# Reading a nanobody interface on dynein light chain roadblock

Our starting design is a 123-residue nanobody that lays its CDR3 loop along a strand of the target, dynein light chain roadblock, while CDR1 and CDR2 rest against a neighbouring helix. Structures and outcomes here are all computed, so every verdict on binding comes from a prediction about the interface and none from an experiment.

Target: MAEVDEIVKRLQAQKGVEGVIIANSEGIAIRSTLEDQHTVQYVALIQPLLVKAKKMLLEMDPSDDFTYLRVRTEKNEIIITADKEYFMVAIQKPAP

Starting design: QVQLVETGGGLVQAGGSLRLSCAASGSTDRIRINGWFRQAPGKEREFVATILAKSGSTYYADSVKGRFTISRDNGKNMVYLQMHSLKPEDTAIYYCAAYARDKKDPDFLPFYWGQGTQVTVSS

The two are predicted to dock like this:
Amino acid sequence: MAEVDEIVKRLQAQKGVEGVIIANSEGIAIRSTLEDQHTVQYVALIQPLLVKAKKMLLEMDPSDDFTYLRVRTEKNEIIITADKEYFMVAIQKPAP
Amino acid sequence: QVQLVETGGGLVQAGGSLRLSCAASGSTDRIRINGWFRQAPGKEREFVATILAKSGSTYYADSVKGRFTISRDNGKNMVYLQMHSLKPEDTAIYYCAAYARDKKDPDFLPFYWGQGTQVTVSS
Repeated sequence: MAEVDEIVKRLQAQKGVEGVIIANSEGIAIRSTLEDQHTVQYVALIQPLLVKAKKMLLEMDPSDDFTYLRVRTEKNEIIITADKEYFMVAIQKPAP
Repeated sequence: QVQLVETGGGLVQAGGSLRLSCAASGSTDRIRINGWFRQAPGKEREFVATILAKSGSTYYADSVKGRFTISRDNGKNMVYLQMHSLKPEDTAIYYCAAYARDKKDPDFLPFYWGQGTQVTVSS
């Protein structure tokens, strides 16, 4: 998938990005710059999280639209975007 | 380049047990991750379990934790899913799956499925 390859390269070049995963909507990883264990863990855990986040937004404000989910931890920031066919995960150092 | 064939599906009573098997052939040396997915009638395919080929580390969907065990026999190119305490909601087509890593593009994860095996759990 040339389009997916381009997106991964662009995201990985962003400041502070340490890893990128692209998965399809069924939770099948397509590309990952992370090692195998983290690839599997992120995809398996994030898919149901993303479903819940979208449902929450729909209930709270159906006139709004989901763009991305950001999870900030002590060590990093996890940015999750999705469309109909794919979701993307970026692992980034926290911005100051 | 990798072929996967599932066996062991069937009809079982609720509370029962079943063991699924997956035989891998072809370029099996490139497999890094083995797994199982399932698809219930009218639903999307969902993740069930994975096992890393190198370390043997496993990971499970919440819905099957404590009931299902994935294992791998490296010498025979076999992957298993041992299922216990089966429930009617476990009824699905179960697909054996494998990820490889490409040598020239190590971030790309070629993905392979089998044809699936039906598991039906009656109440």

We number each chain sequentially, without an antibody scheme.

Along the strand, binder Leu109 and Asp107 make backbone hydrogen bonds with target Ile30 and Ser32. On the helix, target Asp36 forms salt bridges with binder Arg32 and Arg101, and target Val40 meets binder Ile33 and Thr50. Nearby, the binder's Phe37, Tyr99, Phe111 and Trp113 gather around Ile28, in a target loop.

Each variant is built on, and compared with, the best design so far, which we call the incumbent.

## 1. D105E/L109I

This pair of CDR3 edits is predicted to impair binding severely. In the incumbent, Asp105 forms a salt bridge with target Arg31, and Leu109 packs against target Ile30 and Arg31. Glutamate lengthens the first side chain and isoleucine moves the branch in the second. The variant has no reliable pose, and we cannot divide the blame.

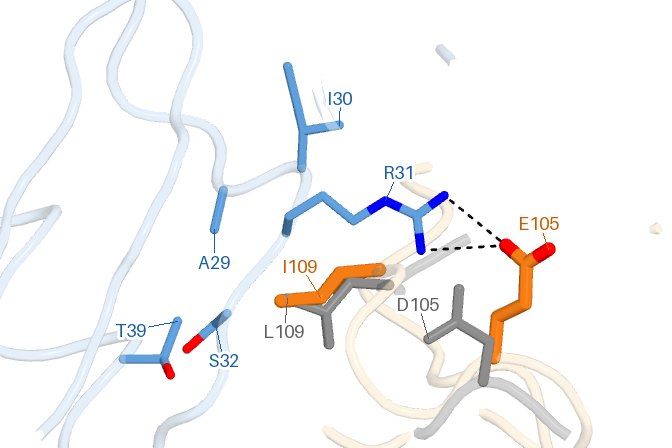
D105E and L109I near target Ile30, Arg31 and Ser32, with old side chains gray, new ones orange and target residues blue. The close-ups each come from a single predicted structure, whose polar contacts are dashed; the discussion ignores those that don't recur across predictions.

## 2. T50S/R101K/F111Y

These conservative-looking edits are predicted to impair binding heavily. Thr50 in CDR2 touches target Val40, and Phe111 in CDR3 touches target Ile28. Arg101 both pairs with target Asp36 and hydrogen-bonds to the backbone of target Ser32 and Leu34. Lysine may be unable to sustain that network, but with three edits and no dependable pose, this is conjecture.

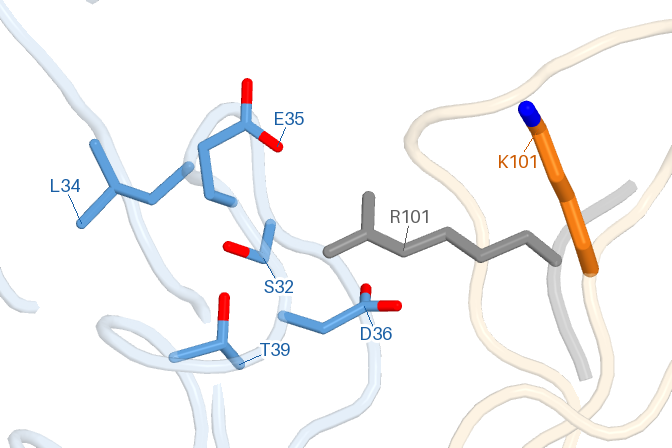
R101K beside target Ser32, Leu34 and Asp36.

## 3. K104R/D107T/F108V

Together, these CDR3 edits are predicted to improve binding. Position 104 has no lasting target contact before or after. Thr107 keeps aspartate's backbone bond to target Ser32 and its packing on Ser32 and Thr33. Val108 rests on target Arg31, whereas phenylalanine rested on Ile30, and binder Asp105 loses its salt bridge to Arg31.

Threonine and valine branch at the beta carbon and favor extended backbones, which may suit pairing with a strand, though no edit is isolated. All three are carried forward.

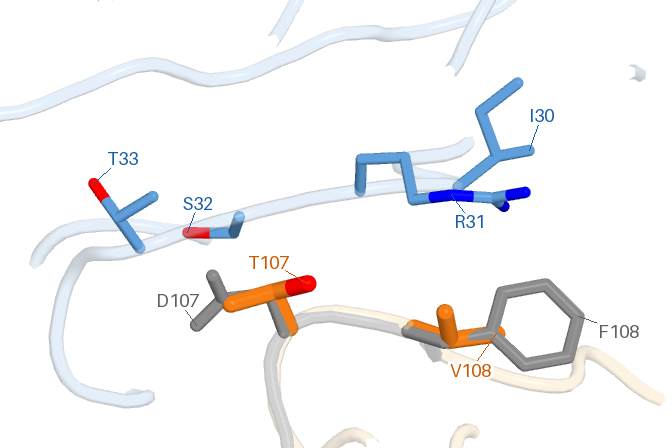
D107T and F108V along target Ile30, Arg31, Ser32 and Thr33.

## 4. L52I/T107P/V108I

Here the edits are predicted to impair binding sharply. Ile52 in CDR2 and Ile108 in CDR3 keep their predecessors' partners, but Pro107 loses the backbone bond to target Ser32 and touches only Thr33. Proline has no amide hydrogen to donate, making it the likeliest culprit. New packing by binder Pro106 on target Asp5, Val8 and Lys9 does not make up the loss.

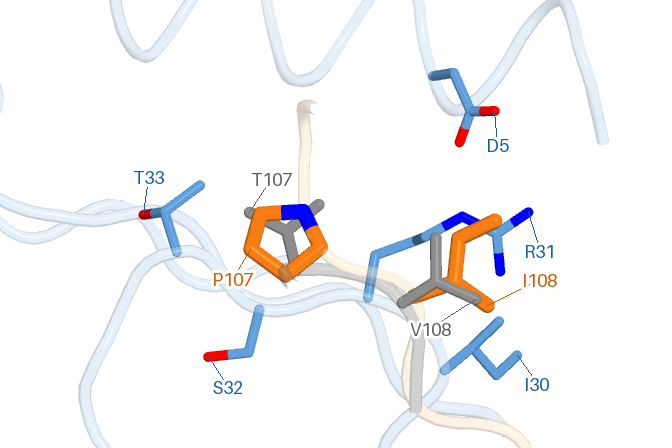
T107P and V108I near target Arg31, Ser32 and Thr33.

## 5. S55N/Y99M

This combination is predicted to improve binding. In CDR2, Asn55 just grazes target Gln37, where serine had no steady partner. In CDR3, Met99 retains tyrosine's packing on target Ile28 but gives up Ala29, including a hydrogen bond to its backbone. Flexible methionine may fit Ile28 more comfortably, but the contacts do not clearly explain the gain. Both edits join the incumbent.

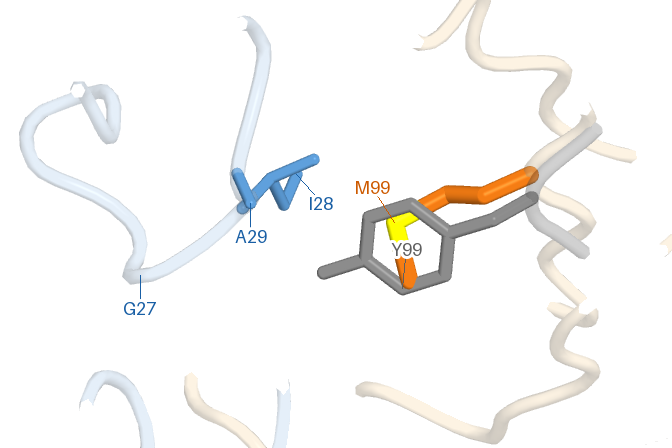
Y99M beside target Gly27, Ile28 and Ala29.

## 6. L109I

On its own, L109I is predicted to impair binding. The backbone bond to target Ile30 survives, while the packing shifts from target Ile30, Arg31 and Ser32 to Ala29, Ile30 and Arg31. Since the two residues are isomers, we can infer that shape matters here, with leucine's more distant branch perhaps fitting the strand better.

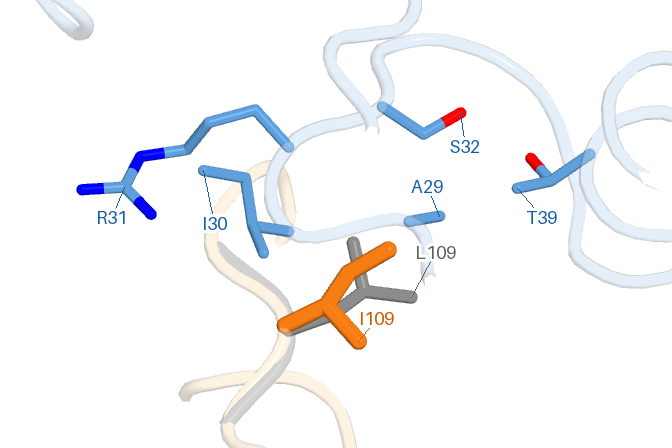
L109I against target Ala29, Ile30, Arg31 and Ser32.

## 7. V108I/L109D

The pair is predicted to impair binding drastically, and no trustworthy pose emerges. Both CDR3 positions pack along the target strand in the incumbent. Aspartate would put a charge where Leu109 lies against target Ile30, plausibly at a high cost in lost hydration, although V108I may also contribute.

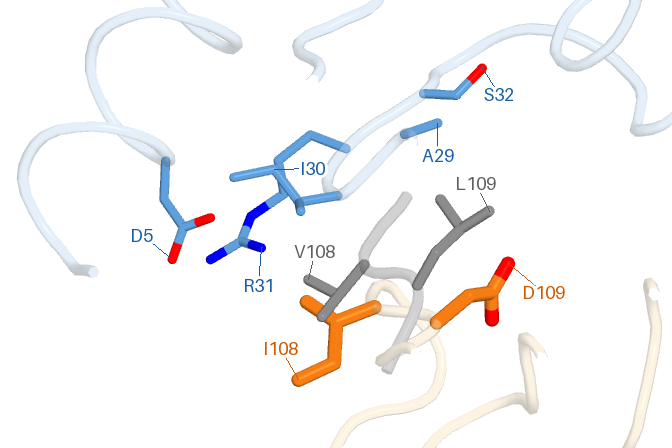
V108I and L109D near target Ile30, Arg31 and Ser32, with the variant laid onto the earlier design's pose.

## 8. S57T/L109I

This variant is predicted to impair binding. Position 57 in CDR2 only brushes target Gln37, as serine or threonine. Ile109 again trades target Ser32 for Ala29, so the result resembles L109I alone, with no sign of rescue by S57T.

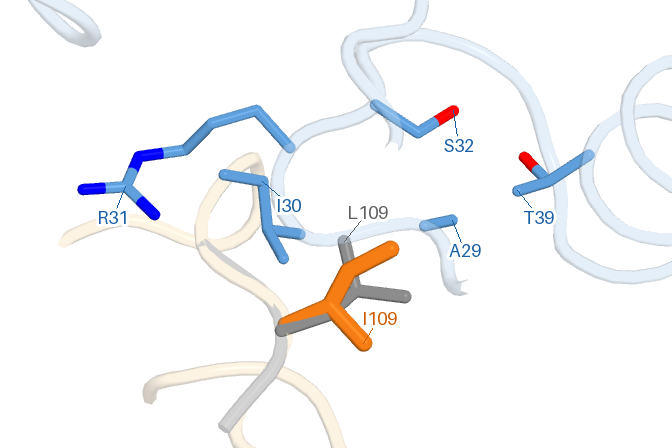
L109I beside target Ala29, Ile30, Arg31 and Ser32.

## 9. Y59N/M99F/T107L

Jointly, these edits are predicted to impair binding greatly. They remove the CDR2 tyrosine ring that packs on target Ala44 and Leu45, place a rigid ring by target Ile28, and enlarge the side chain facing target Ser32 and Thr33. Any of these could matter, and the pose is too uncertain to tell us which.

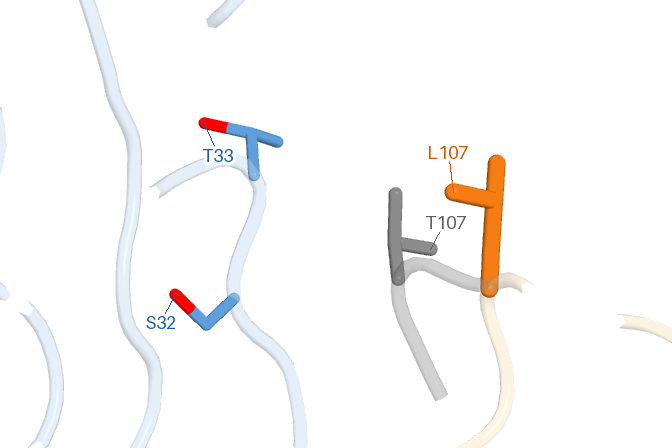
T107L near target Ser32 and Thr33, with the variant laid onto the earlier design's pose.

## 10. L52I

L52I alone is predicted to leave binding essentially unchanged. Isoleucine keeps leucine's packing on target Asp36 and Gln37 and also reaches Val40. An added contact, then, need not be an advantage. The result also points suspicion in variant 4 toward the CDR3 edits. We keep the incumbent.

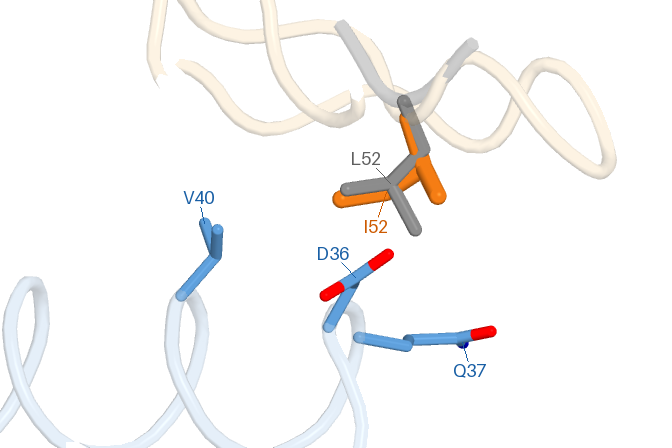
L52I against target Asp36, Gln37 and Val40.

## 11. L52R

Arginine at the same position is predicted to impair binding profoundly, leaving no credible pose. Target Asp36 might seem to invite a positive charge, but binder Arg32 and Arg101 already attend it. Another long, charged side chain probably fits poorly where leucine packs against the helix.

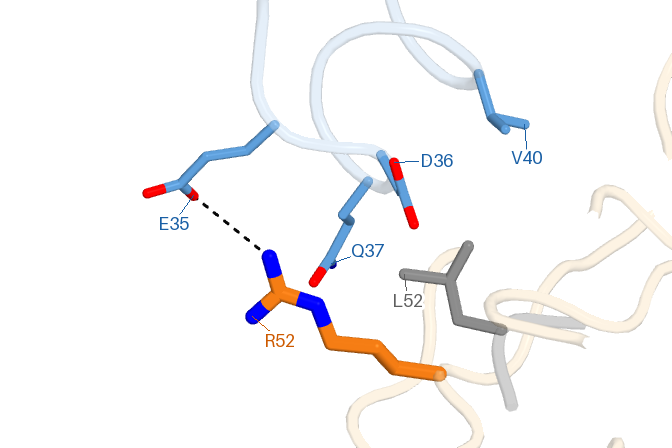
L52R near target Glu35, Asp36, Gln37 and Val40.

## 12. I33V/V108G

Trimming these two side chains is predicted to impair binding severely. Ile33 in CDR1 packs on target Asp36 and Val40, and Val108 on target Arg31. Both edits remove packing surface, and glycine may also loosen CDR3. Lacking a reliable pose, we cannot separate these effects.

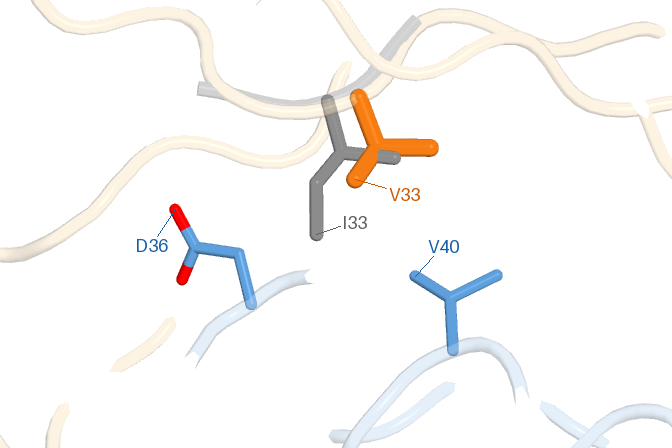
I33V beside target Asp36 and Val40.

## 13. T107S

For T107S, predicted binding is about the same. Serine gives up packing on target Ser32 but keeps the backbone bond to it and the contact with target Thr33. That suggests the main chain matters more here than threonine's methyl group. Thr107 stays.

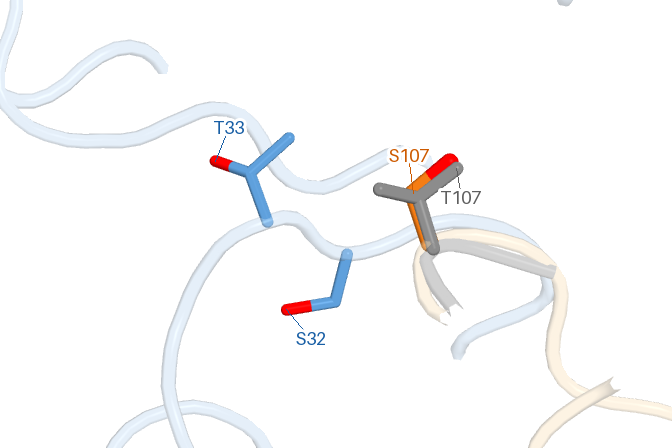
T107S beside target Ser32 and Thr33.

## 14. I33P

Proline in CDR1 is predicted to impair binding by a wide margin. Position 33 loses its hold on target Asp36 and Val40, and binder Arg32 loses its salt bridge to Asp36. Framework Phe47 now touches target Val40, which suggests the nanobody has shifted. Proline probably both removes useful packing and distorts the loop.

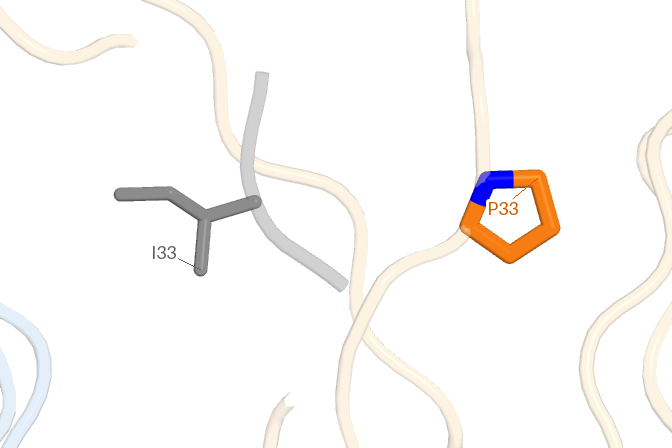
I33P, with the old binder laid onto the new pose and no target residue close enough to draw.

## 15. R32K/M99N/L109R

This trio is predicted to impair binding heavily. Lys32 in CDR1 still touches target Asp36 but forms no salt bridge. Asn99 exchanges packing on target Ile28 for a hydrogen bond to the Ala29 backbone. Arg109 keeps leucine's contacts and adds bonds to target Asp36 and the Leu34 backbone, while binder Arg101 loses its bond to target Ser32.

The new arginine may be competing with Arg101. Whichever edit is responsible, the new polar contacts do not compensate.

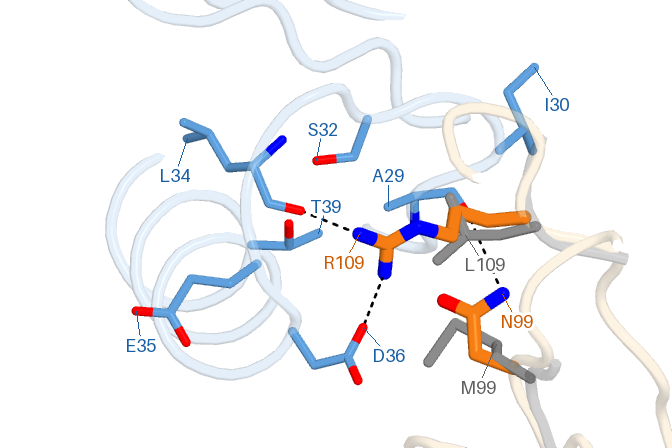
M99N and L109R near target Ala29, Ile30, Ser32, Leu34 and Asp36.

## 16. R32S

R32S by itself is predicted to impair binding sharply. Serine hydrogen-bonds to target Asp36, but arginine's salt bridge and packing both disappear. A small neutral side chain apparently cannot replace the reach and charge of arginine beside this acidic residue.

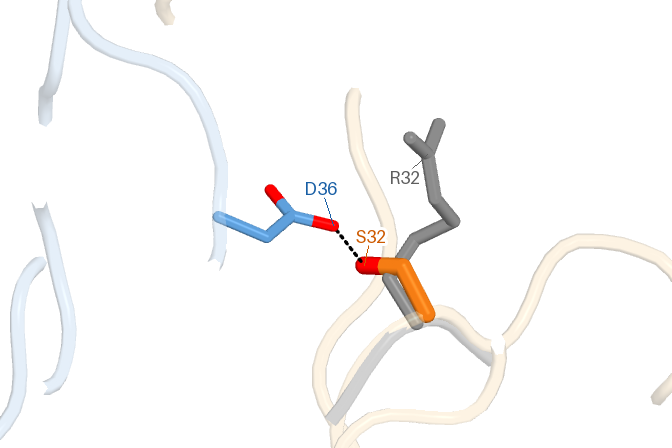
R32S beside target Asp36.

## 17. R32K/L52E

These edits are predicted to impair binding drastically, with no dependable pose. Both positions contact target Asp36 in the incumbent. Glutamate would bring a like charge close to it, and lysine offers fewer hydrogen-bond donors than arginine. Either could contribute.

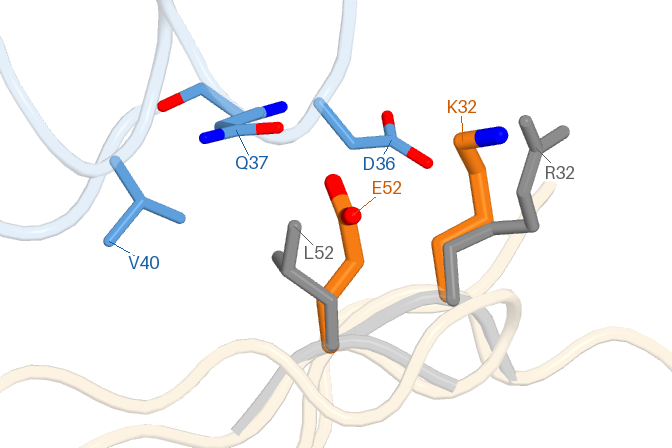
R32K and L52E near target Asp36, Gln37 and Val40, with the variant laid onto the earlier design's pose.

## 18. L52V

Valine at position 52 is predicted to improve binding. It packs on target Asp36 and Gln37 as leucine did and adds Val40, while binder Ser57 now packs on Gln37. Isoleucine also reached Val40 without benefit, so valine's smaller size may be what lets CDR2 settle against the helix.

Notice that binder Arg32 loses its salt bridge to target Asp36, though it still packs there. That bridge alone therefore seems not to explain arginine's value. L52V is carried forward.

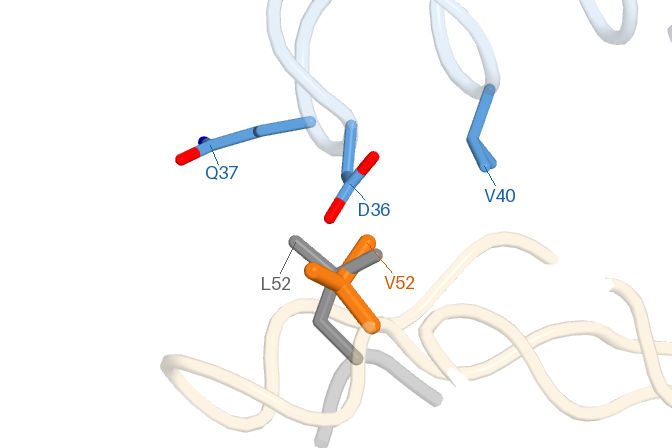
L52V against target Asp36, Gln37 and Val40.

## 19. F111Y

F111Y is predicted to make little difference to binding. Either ring packs on target Ile28 and Ile30, and the hydroxyl gains no partner on the target. This hints that T50S or R101K caused the loss in variant 2, although the background differs. Phe111 stays.

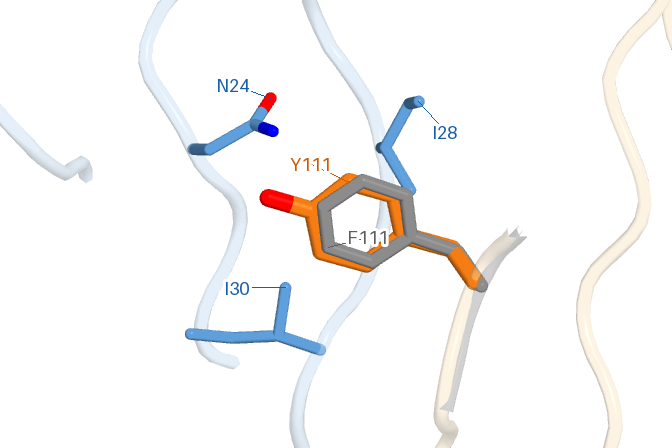
F111Y beside target Asn24, Ile28 and Ile30.

## What this target wants from a binder

The best design is variant 18, which carries L52V/S55N/Y99M/K104R/D107T/F108V and is predicted to bind far better than the start, with a confidently modelled interface.

Final design: QVQLVETGGGLVQAGGSLRLSCAASGSTDRIRINGWFRQAPGKEREFVATIVAKNGSTYYADSVKGRFTISRDNGKNMVYLQMHSLKPEDTAIYYCAAMARDKRDPTVLPFYWGQGTQVTVSS

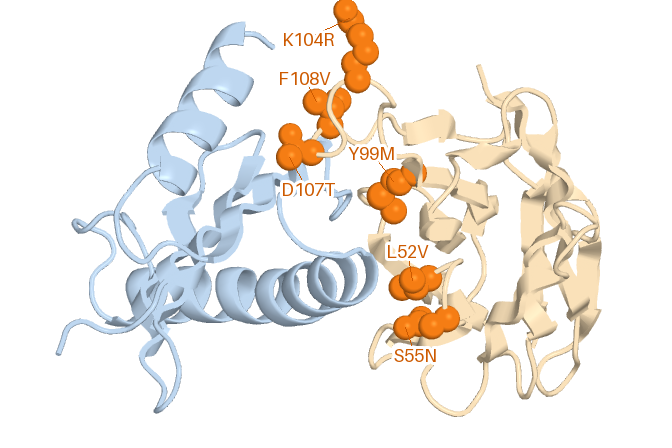
The final complex, with the target pale blue, the binder pale orange and side chains that differ from the start as orange spheres.

Along the target strand, the predictions favor a CDR3 whose positions 107 and 109 pair backbone to backbone with target Ser32 and Ile30. They prefer threonine or serine at 107 and leucine at 109, with valine between them in the best design. Around target Ile28, they favor a hydrophobic cluster: binder Phe37, Met99, Trp113 and an aromatic ring at 111.

On the helix, they favor Arg32, Ile33 and a compact, nonpolar Val52 against target Asp36, with the latter two also covering Val40. Binder Arg101 supplies the salt bridge to Asp36, though it is never edited alone. In the final model, binder Asn55 and Ser57 hydrogen-bond to target Gln37, Tyr59 packs on target Val40 and Gln41, and framework Arg45 pairs with target Glu26.

The predictions disfavor proline at binder position 33, serine at 32, arginine at 52 and isoleucine at 109. On the weaker evidence of combined edits, they also argue against proline at 107, glutamate at 52 and a charge at 109. Overall, they favor close-fitting side chains and intact backbone pairing over simply adding contacts.